# Mutations at the interface of an antibody Fv and a tetratricopeptide repeat protein

## The starting design

The starting design is an antibody Fv that sits against a largely helical tetratricopeptide repeat protein from Acinetobacter, possibly a single domain of it. Every structure and outcome described here comes from computational prediction, not from experiment.

Target sequence: ITLVQLDQSEKAVQVYDELISQFKDSKIEEIQGILAKAYFNNGVALGDLDQSEKAVQVYAEFISQFKDSKNEEIQDAITRATKKIARNKL

Starting design: VH: QVQLVQSGAEVKKPGASVKVSCKASGYTFTRYYISWVRQAPGQGLEWMGWIDTKNGNTSYNQKLQGRVTMTTDTSTSTAYMELRSLRSDDTAVYYCARNARRESPYFAYWGQGTLVTVSS VL: DIVMTQSPDSLAVSLGERATINCKSSQSLRDPFYGGDKVTWYQQKPGQPPKLLIYWASVRASGVPDRFSGSGSGTDFTLTISSLQAEDVAVYYCQSSDDDGTTFGQGTKLEIK

Predicted complex (target, then binder):
């Protein structure tokens, strides 16, 4: 159960920003998975807060960082993030 | 306090159209989707579709065969659902509902319902 | 399209006893990035709109008594009322949701035995 699921989006953004800042340069595969989830869920939390420009930024960073991932779940999340960018720009 | 107040009951003949309104108050209208859900007498809930109130984008239940149109008027914080080519099995209570959060499609707030009766 | 199938269609339970309502989806409702299952439970009393009880399979909505709990994962989900009260007589619906839409189960009518 995440902070986003618990309807605490402001706290979620803080936690995810800290995770991204701390781990963005790690090459360890398990940490890459945690980082991918942090990027994606940060975008969702920002969308919940109606911070559309920041949400688009975070989703774009997610896509750029993980575009070459071999992980099927991450590639599916990239597809979802792309749709969310389009939704937040309209 | 979040409120969704719907227009009054309607009686229609087969082949007609009905347009139900849902006036929202107590929150920023464009931050949340509005969904429409109907319930025939003695039957279960059927999702009809939702509308993104910020940009007007919609997603409809394909089982309604393109007979439904959802719109909004942001100046009055009002959502509308129009159902065309009415049949007797469209007799139902029609609800509007708001998602709990913009990105989460579960319904925390519901209108009082609008009975639409379709009879010859 | 996801199909949500509830069981039983109706249920009679004595006051103070446990009521269990099941919901099965035609495909997994697990969201690997959010972490959790996209299942919601609603209570509906006659003449009233549905009331949100449980979301994300197990999170109680604000104001919902602790006797209501949700559990399950993947395709099999359960709503439990640990000690049935008279005011719990209602029809209960499960719901699945994704980015494109939502589907309700057919409902389960709960009565006092």
């Amino acid at each position: 159960i995440t902070l986003v699921q618990l309807d605490q989006s402001e706290k979620a953004v803080q936690v995810y920003d800290e995770l991204i800042s701390q781990f963005k340069d790690s090459k360890i595969e398990e940490i890459q998975g945690i980082l991918a989830k942090a990027y994606f869920n940060n975008g969702v939390a920002l969308g919940d807060l109606d911070q559309s420009e920041k949400a688009v930024q975070v989703y774009a960073e997610f896509i750029s960082q993980f575009k070459d991932s071999k992980n099927e779940e991450i590639q599916d999340a990239i597809t979802r993030a792309t749709k969310k960018i389009a939704r937040n720009k309209l | 306090q979040v409120q969704l107040v719907q227009s009054g009951a309607e009686v229609k003949k087969p082949g007609a159209s009905v347009k139900v309104s849902c006036k929202a108050s107590g929150y920023t209208f464009t931050r949340y989707y509005i969904s429409w859900v109907r319930q025939a007498p003695g039957q279960g809930l059927e999702w009809m579709g939702w509308i993104d109130t910020k940009n007007g984008n919609t997603s409809y239940n394909q089982k309604l065969q393109g007979r439904v149109t959802m719109t909004t008027d942001t100046s009055t914080s009002t959502a509308y659902m129009e159902l065309r080519s009415l049949r007797s099995d469209d007799t139902a209570v029609y609800y509007c509902a708001r998602n709990a959060r913009r990105e989460s499609p579960y319904f925390a707030y519901w209108g009082q319902g609008t009975l639409v009766t379709v009879s010859s | 399209d996801i199909v949500m199938t509830q069981s039983p269609d109706s249920l009679a339970v004595s006051l103070g006893e446990r009521a269990t309502i099941n919901c099965k989806s035609s495909q997994s409702l697990r969201d690997p990035f959010y972490g959790g299952d996209k299942v919601t439970w609603y209570q509906q009393k006659p003449g009233q709109p549905p009331k949100l009880l449980i979301y994300w399979a197990s999170v109680r909505a604000s104001g919902v008594p602790d006797r209501f709990s949700g559990s399950g994962s993947g395709t099999d989900f359960t709503l439990t009322i640990s000690s049935l009260q008279a005011e719990d007589v209602a029809v209960y619906y499960c719901q699945s949701s994704d980015d494109d839409g939502t589907t309700f189960g057919q409902g389960t009518k709960l009565e006092i035995k």

Numbering runs sequentially along each chain, and binder residues are marked VH or VL. In CDR-L1, VL Phe33 lies among helical target residues including Phe40, Ile74 and Ala77, while VL Asp31 pairs with target Arg80. CDR-H3 reaches target Val4, Asp48 and Lys84, and CDR-H1 and CDR-H2 meet target Asp50, Ser52 and Arg87. Each round is compared with the parent sequence, the best design up to that point.

## Serine in place of VL Phe33

VL Phe33 packs against target Ala36, Lys37, Phe40, Glu73, Ile74 and Ala77, and its backbone hydrogen-bonds to target Asn41. With serine, the design comes out far behind in the prediction and is discarded. No reliable pose emerges, but a small polar side chain probably leaves this largely nonpolar pocket unfilled.

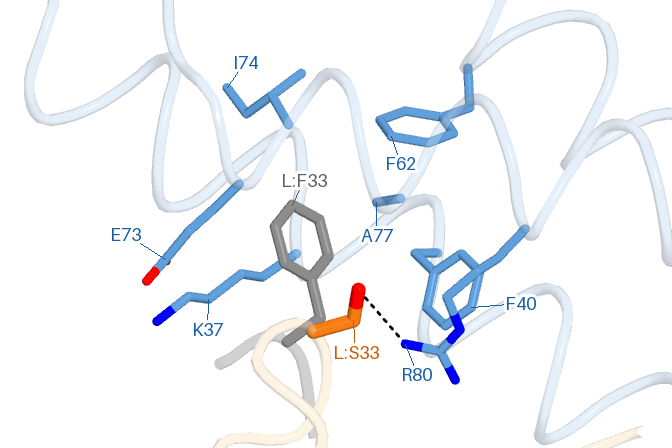
Serine in place of VL Phe33 near target Phe40, Ile74 and Ala77, with the old side chain gray, the new one orange and target residues blue. Each close-up shows one of several predicted models, with close polar atoms joined by dashes; a bond that most other predictions lack is treated as absent in the text.

## Histidine in place of VH Arg102

VH Arg102 only grazes target Gly47 and Asp48. Histidine is predicted to diminish binding, so arginine stays. The new ring rests on target Val4, while neighboring VH Arg101 loses its hydrogen bond to that residue's backbone and its packing on target Asp7. The cost may lie in disturbing the loop.

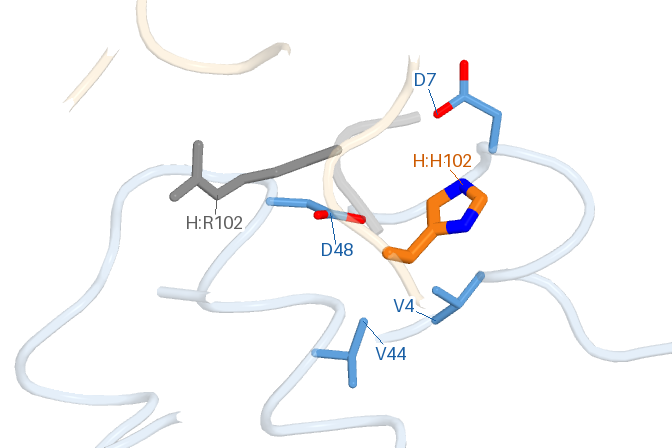
Histidine in place of VH Arg102 near target Val4 and Asp48, with the old binder overlaid on the new pose.

## Tryptophan in place of VL Phe33

This round puts a larger aromatic into the pocket around target Phe40 and Ile74. The design is predicted to bind more weakly, and phenylalanine is retained. Without a trustworthy pose, a poor fit of the bulkier ring is only a conjecture.

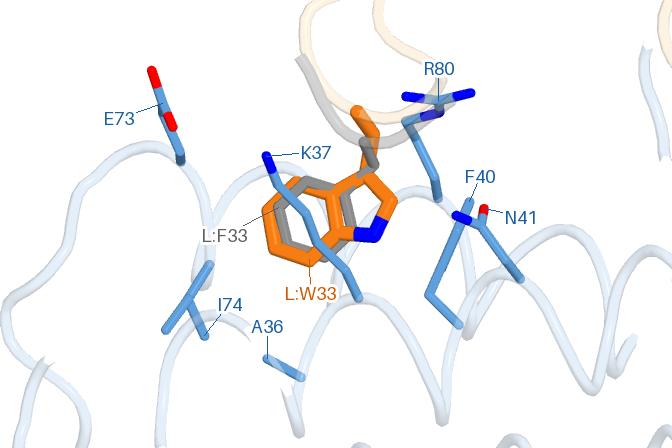
Tryptophan in place of VL Phe33 among target Lys37, Phe40 and Ile74.

## Arginine in place of VH Lys54

VH Lys54 forms a salt bridge with target Asp50 and a hydrogen bond with target Ser52. Arginine leaves predicted binding about level, and the parent sequence stands. It keeps both interactions, adds hydrogen bonds to the backbone of target Arg87 and Asn88, and packs on target Asn88 and Leu90. The shared positive charge seems to count for more than these additions.

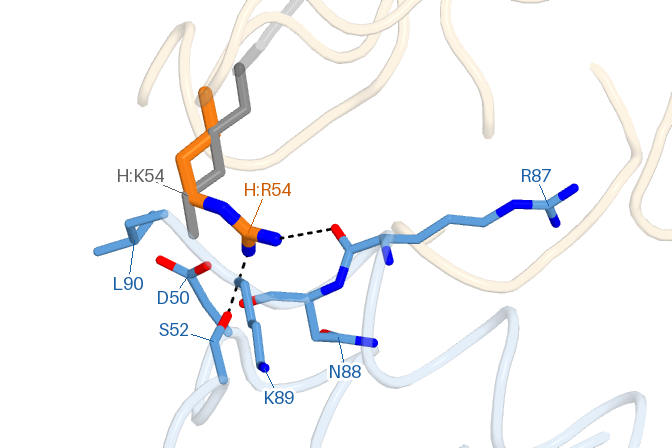
Arginine in place of VH Lys54 beside target Asp50, Ser52 and Asn88.

## Leucine in place of VH Arg101

VH Arg101 makes salt bridges with target Asp7 and Asp48, and both packs on target Val4 and bonds to its backbone. Leucine is predicted to boost binding and enters the parent sequence. It packs against target Val4, Gln5, Leu6 and Asp48, while VL Tyr55 gains contact with target Val4. Exposed salt bridges often contribute little because water competes for the charges, so nonpolar packing plausibly serves this patch better.

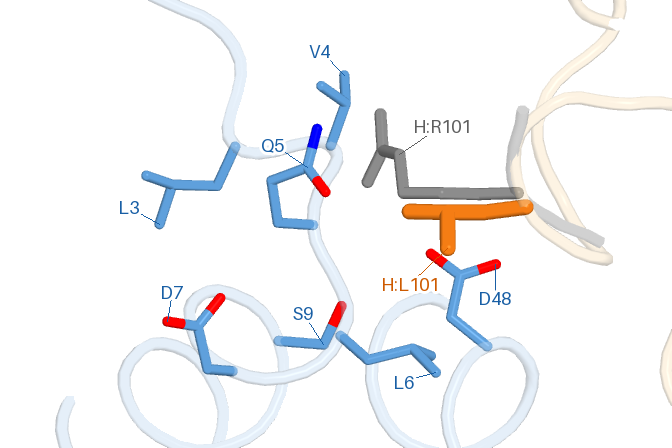
Leucine in place of VH Arg101 near target Val4, Gln5, Leu6 and Asp48.

## Glutamate in place of VL Asp31

VL Asp31 is salt-bridged to target Arg80. Lengthening it to glutamate is predicted to destabilize the complex greatly, and the mutation is dropped. The bridge survives, but VL Pro32 moves from target Glu73 to Ala77, and the backbone hydrogen bond of VL Phe33 switches from target Asn41 to Glu73. The extra methylene appears to push CDR-L1 out of position.

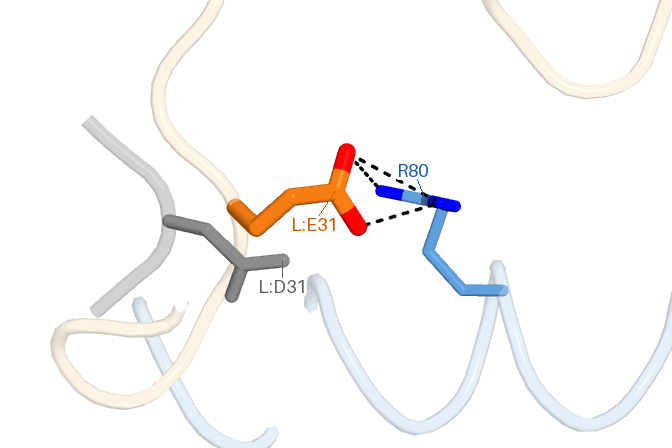
Glutamate in place of VL Asp31 beside target Arg80.

## Methionine in place of VH Lys54

In the current parent sequence, VH Lys54 touches target Leu90 as well as bonding to target Asp50 and Ser52. Methionine falls far behind in the prediction, so lysine remains. Only the packing on Leu90 persists, and VH Asn55 loses its hydrogen bond to the backbone of target Arg87. Since arginine is tolerated, the position probably needs a positive, hydrogen-bonding tip.

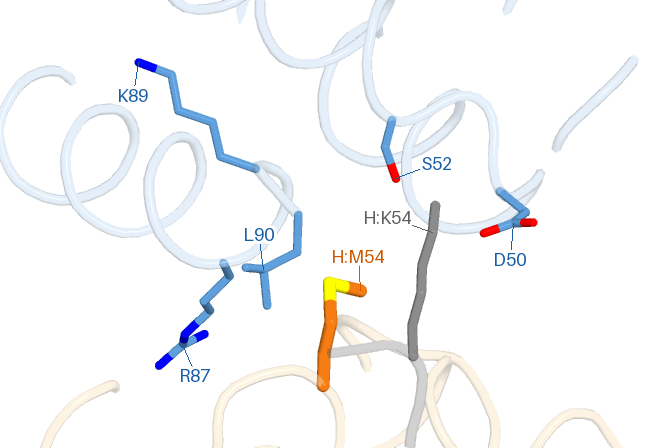
Methionine in place of VH Lys54 near target Asp50, Ser52 and Leu90.

## Methionine in place of VH Glu103

VH Glu103 packs on target Val44, Gly47 and Asp48, bonds to Asp48 through its backbone, and pairs with target Lys84. Weaker binding is predicted for methionine, which is not kept. The backbone bond and Gly47 contact remain, but the salt bridge and other packing disappear. An acid likely suits this spot because of the basic residues nearby.

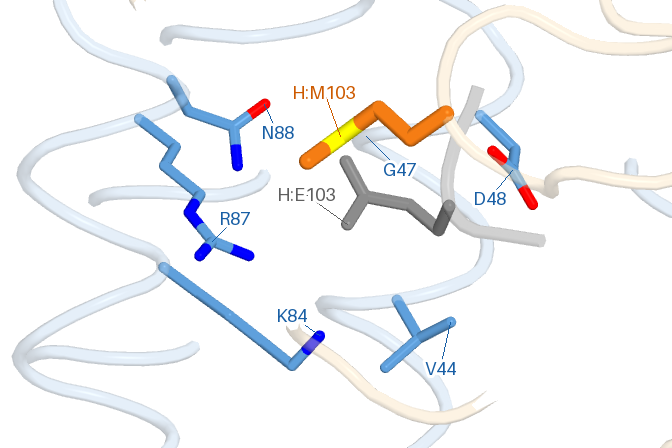
Methionine in place of VH Glu103 near target Gly47, Asp48 and Lys84.

## Tryptophan in place of VH Pro105

VH Pro105 has no consistent contact with the target. With tryptophan, the design comes out ahead in the prediction and becomes the parent sequence. The indole merely brushes target Arg87, and VH Asn57 gains a hydrogen bond to the backbone of target Lys89. These contacts hardly explain the gain, which might reflect a change in the shape of CDR-H3.

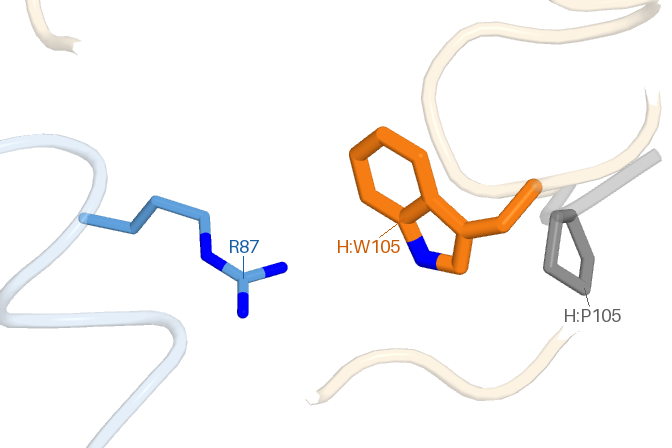
Tryptophan in place of VH Pro105 near target Arg87.

## Tyrosine in place of VL Asp100

VL Asp100, in CDR-L3, forms a salt bridge with target Lys83. Tyrosine is predicted to diminish binding sharply and is set aside. It finds no stable partner, the pose shifts, and VH Lys54 loses target Asp50 and Ser52. The original charge pair may help orient the whole Fv, although the added bulk could also be responsible.

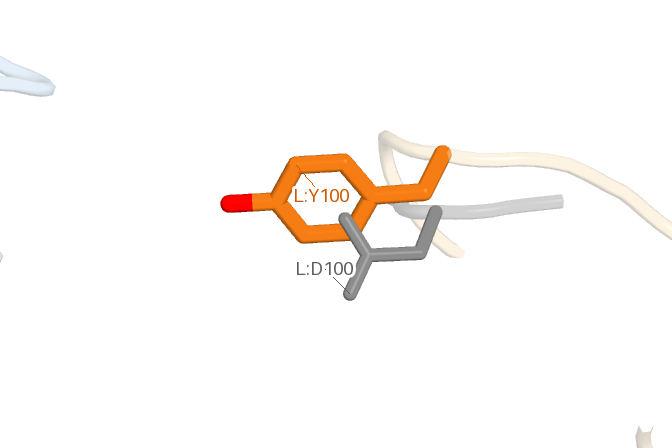
Tyrosine in place of VL Asp100, with the old binder overlaid on the new pose and no target residue near enough to draw.

## Phenylalanine in place of VH Tyr33

At this stage VH Tyr33 makes only marginal contact with target Arg87. The prediction is essentially unchanged by phenylalanine, and tyrosine stays. The new ring packs on Arg87, which gains a salt bridge with VH Glu103 but loses a hydrogen bond to the backbone of VL Asp99. The hydroxyl seems dispensable.

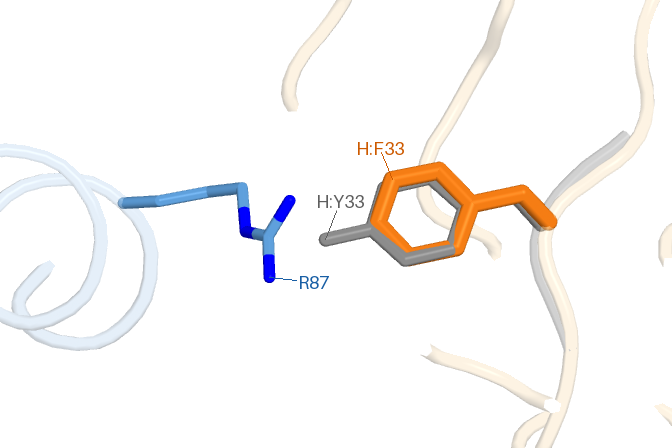
Phenylalanine in place of VH Tyr33 beside target Arg87.

## Tryptophan in place of VL Phe33, revisited

The parent sequence now carries VH Leu101 and Trp105, and VL Phe33 reaches target Phe62 along with its earlier partners. Tryptophan again comes out behind in the prediction and is rejected. This time it is seen to keep the same contacts, but VL Pro32 leaves target Glu73 and VH Arg102 loses a backbone bond to target Asp48. The pocket may admit the larger ring only at its neighbors' expense.

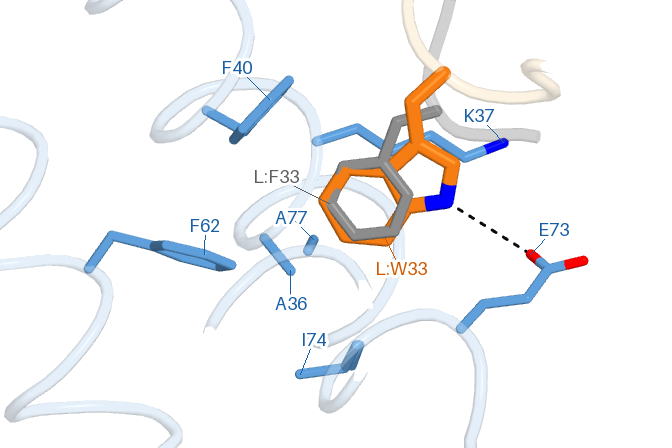
Tryptophan in place of VL Phe33 among target Phe40, Phe62 and Ile74.

## Leucine in place of VL Tyr34

VL Tyr34 lightly touches target Ile1, Thr2 and Asn41. The leucine variant is predicted to bind more tightly and is carried forward. Leucine packs on target Val44, and its backbone hydrogen-bonds to target Thr2. A smaller aliphatic side chain presumably fits against the valine and lets the main chain approach the target's N-terminus.

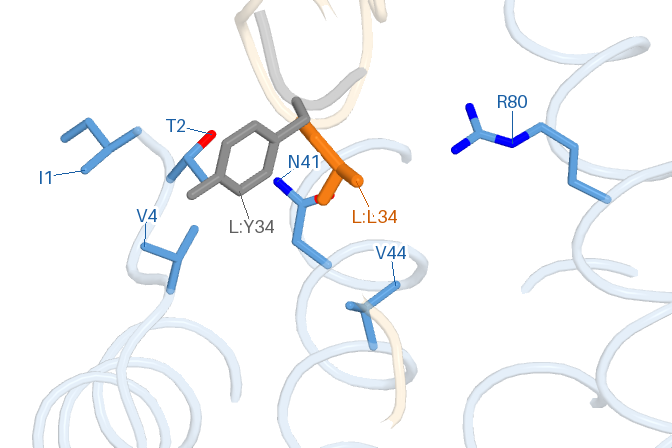
Leucine in place of VL Tyr34 near target Thr2, Asn41 and Val44.

## Aspartate in place of VL Phe33

Here an acid replaces the ring that sits among target Phe40, Phe62, Ile74 and Ala77. The mutation is predicted to destabilize the complex severely and is not adopted. Aspartate touches target Phe40 and pairs with target Arg80, but the pose shifts and VH Leu101 loses target Val4 and Gln5. As with serine, the likely problem is a vacated pocket, for which a salt bridge does not compensate.

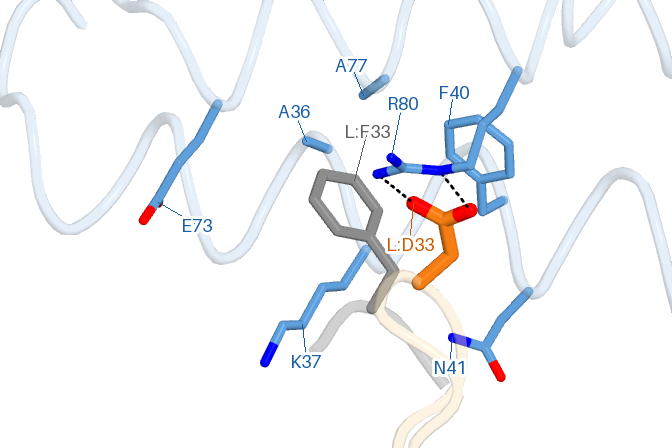
Aspartate in place of VL Phe33 near target Phe40 and Arg80.

## Tyrosine in place of VH Trp50

VH Trp50 packs against target Arg87. Tyrosine makes no appreciable difference to predicted binding, so the parent sequence is unchanged. The smaller ring scarcely reaches the arginine, but VH Glu103 now pairs with it, and VL Asp99 pairs with target Arg80. These gains may offset the lost packing.

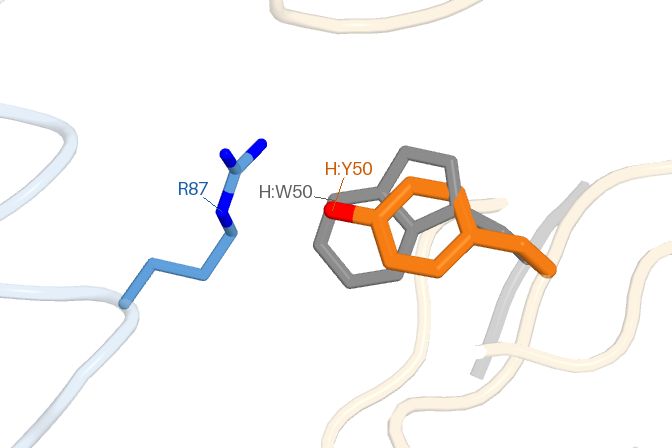
Tyrosine in place of VH Trp50 beside target Arg87.

## Valine in place of VH Asn57

VH Asn57 now only skims target Ala86, Arg87 and Lys89. Valine comes out even in the prediction and is not taken up. It makes no lasting target contact, suggesting that this peripheral position contributes little.

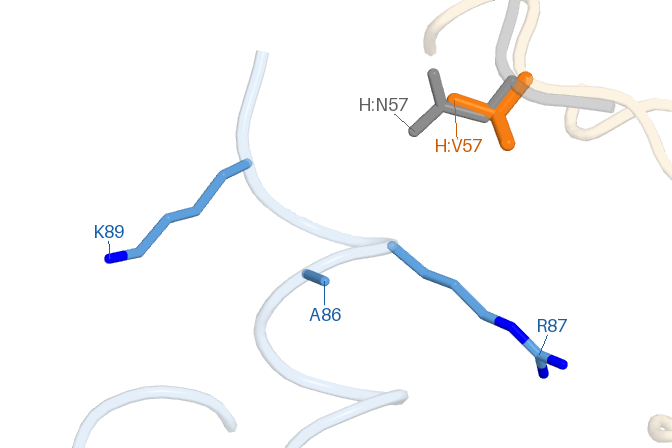
Valine in place of VH Asn57 near target Ala86, Arg87 and Lys89.

## Arginine in place of VL Lys38

VL Lys38 lies close to the like-charged target Arg80. Predicted binding holds steady with arginine, and lysine is retained. The two positive charges remain neighbors, so any repulsion is probably preserved.

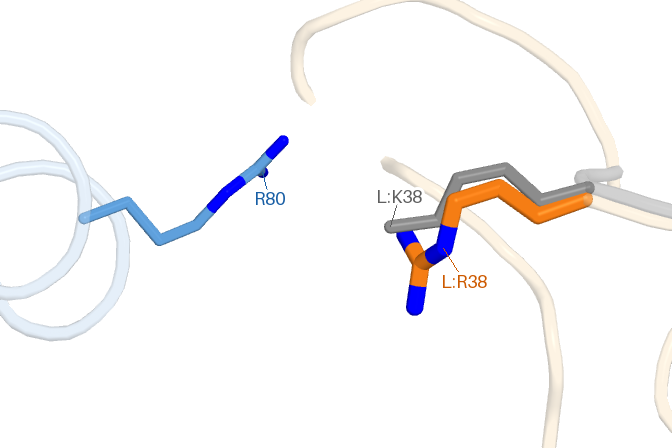
Arginine in place of VL Lys38 near target Arg80.

## The final design

The best design carries leucine in place of VH Arg101, tryptophan in place of VH Pro105 and leucine in place of VL Tyr34. It comes out far ahead of the starting design in the prediction, with a confidently modelled interface.

Final design: VH: QVQLVQSGAEVKKPGASVKVSCKASGYTFTRYYISWVRQAPGQGLEWMGWIDTKNGNTSYNQKLQGRVTMTTDTSTSTAYMELRSLRSDDTAVYYCARNALRESWYFAYWGQGTLVTVSS VL: DIVMTQSPDSLAVSLGERATINCKSSQSLRDPFLGGDKVTWYQQKPGQPPKLLIYWASVRASGVPDRFSGSGSGTDFTLTISSLQAEDVAVYYCQSSDDDGTTFGQGTKLEIK

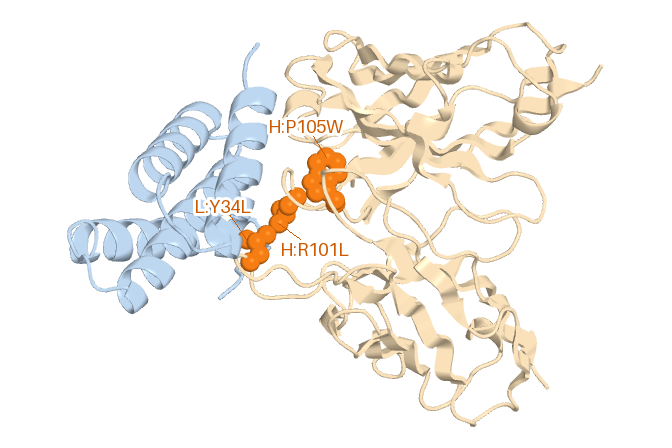
The whole final complex, with the target pale blue, the binder pale orange and side chains that differ from the start as orange spheres.

## What the target wants from a binder

The predictions favor phenylalanine at VL 33, filling the pocket around target Phe40, Phe62, Ile74 and Ala77. Small polar or acidic replacements cost heavily, and tryptophan also falls short. Leucine is preferred to the starting residues at VH 101, against target Val4 to Leu6, and at VL 34, against target Val44. Tryptophan is favored over proline at VH 105 for reasons that remain unclear.

Around this packing, the predictions favor well-placed charges: lysine or arginine at VH 54 for target Asp50, glutamate at VH 103 for target Lys84, and aspartates at VL 31 and VL 100 for target Arg80 and Lys83. They argue against neutralizing VH 54, VH 103 or VL 100, lengthening the acid at VL 31, or placing histidine at VH 102. VH 33, 50 and 57 and VL 38 tolerate the replacements tried, with no predicted gain.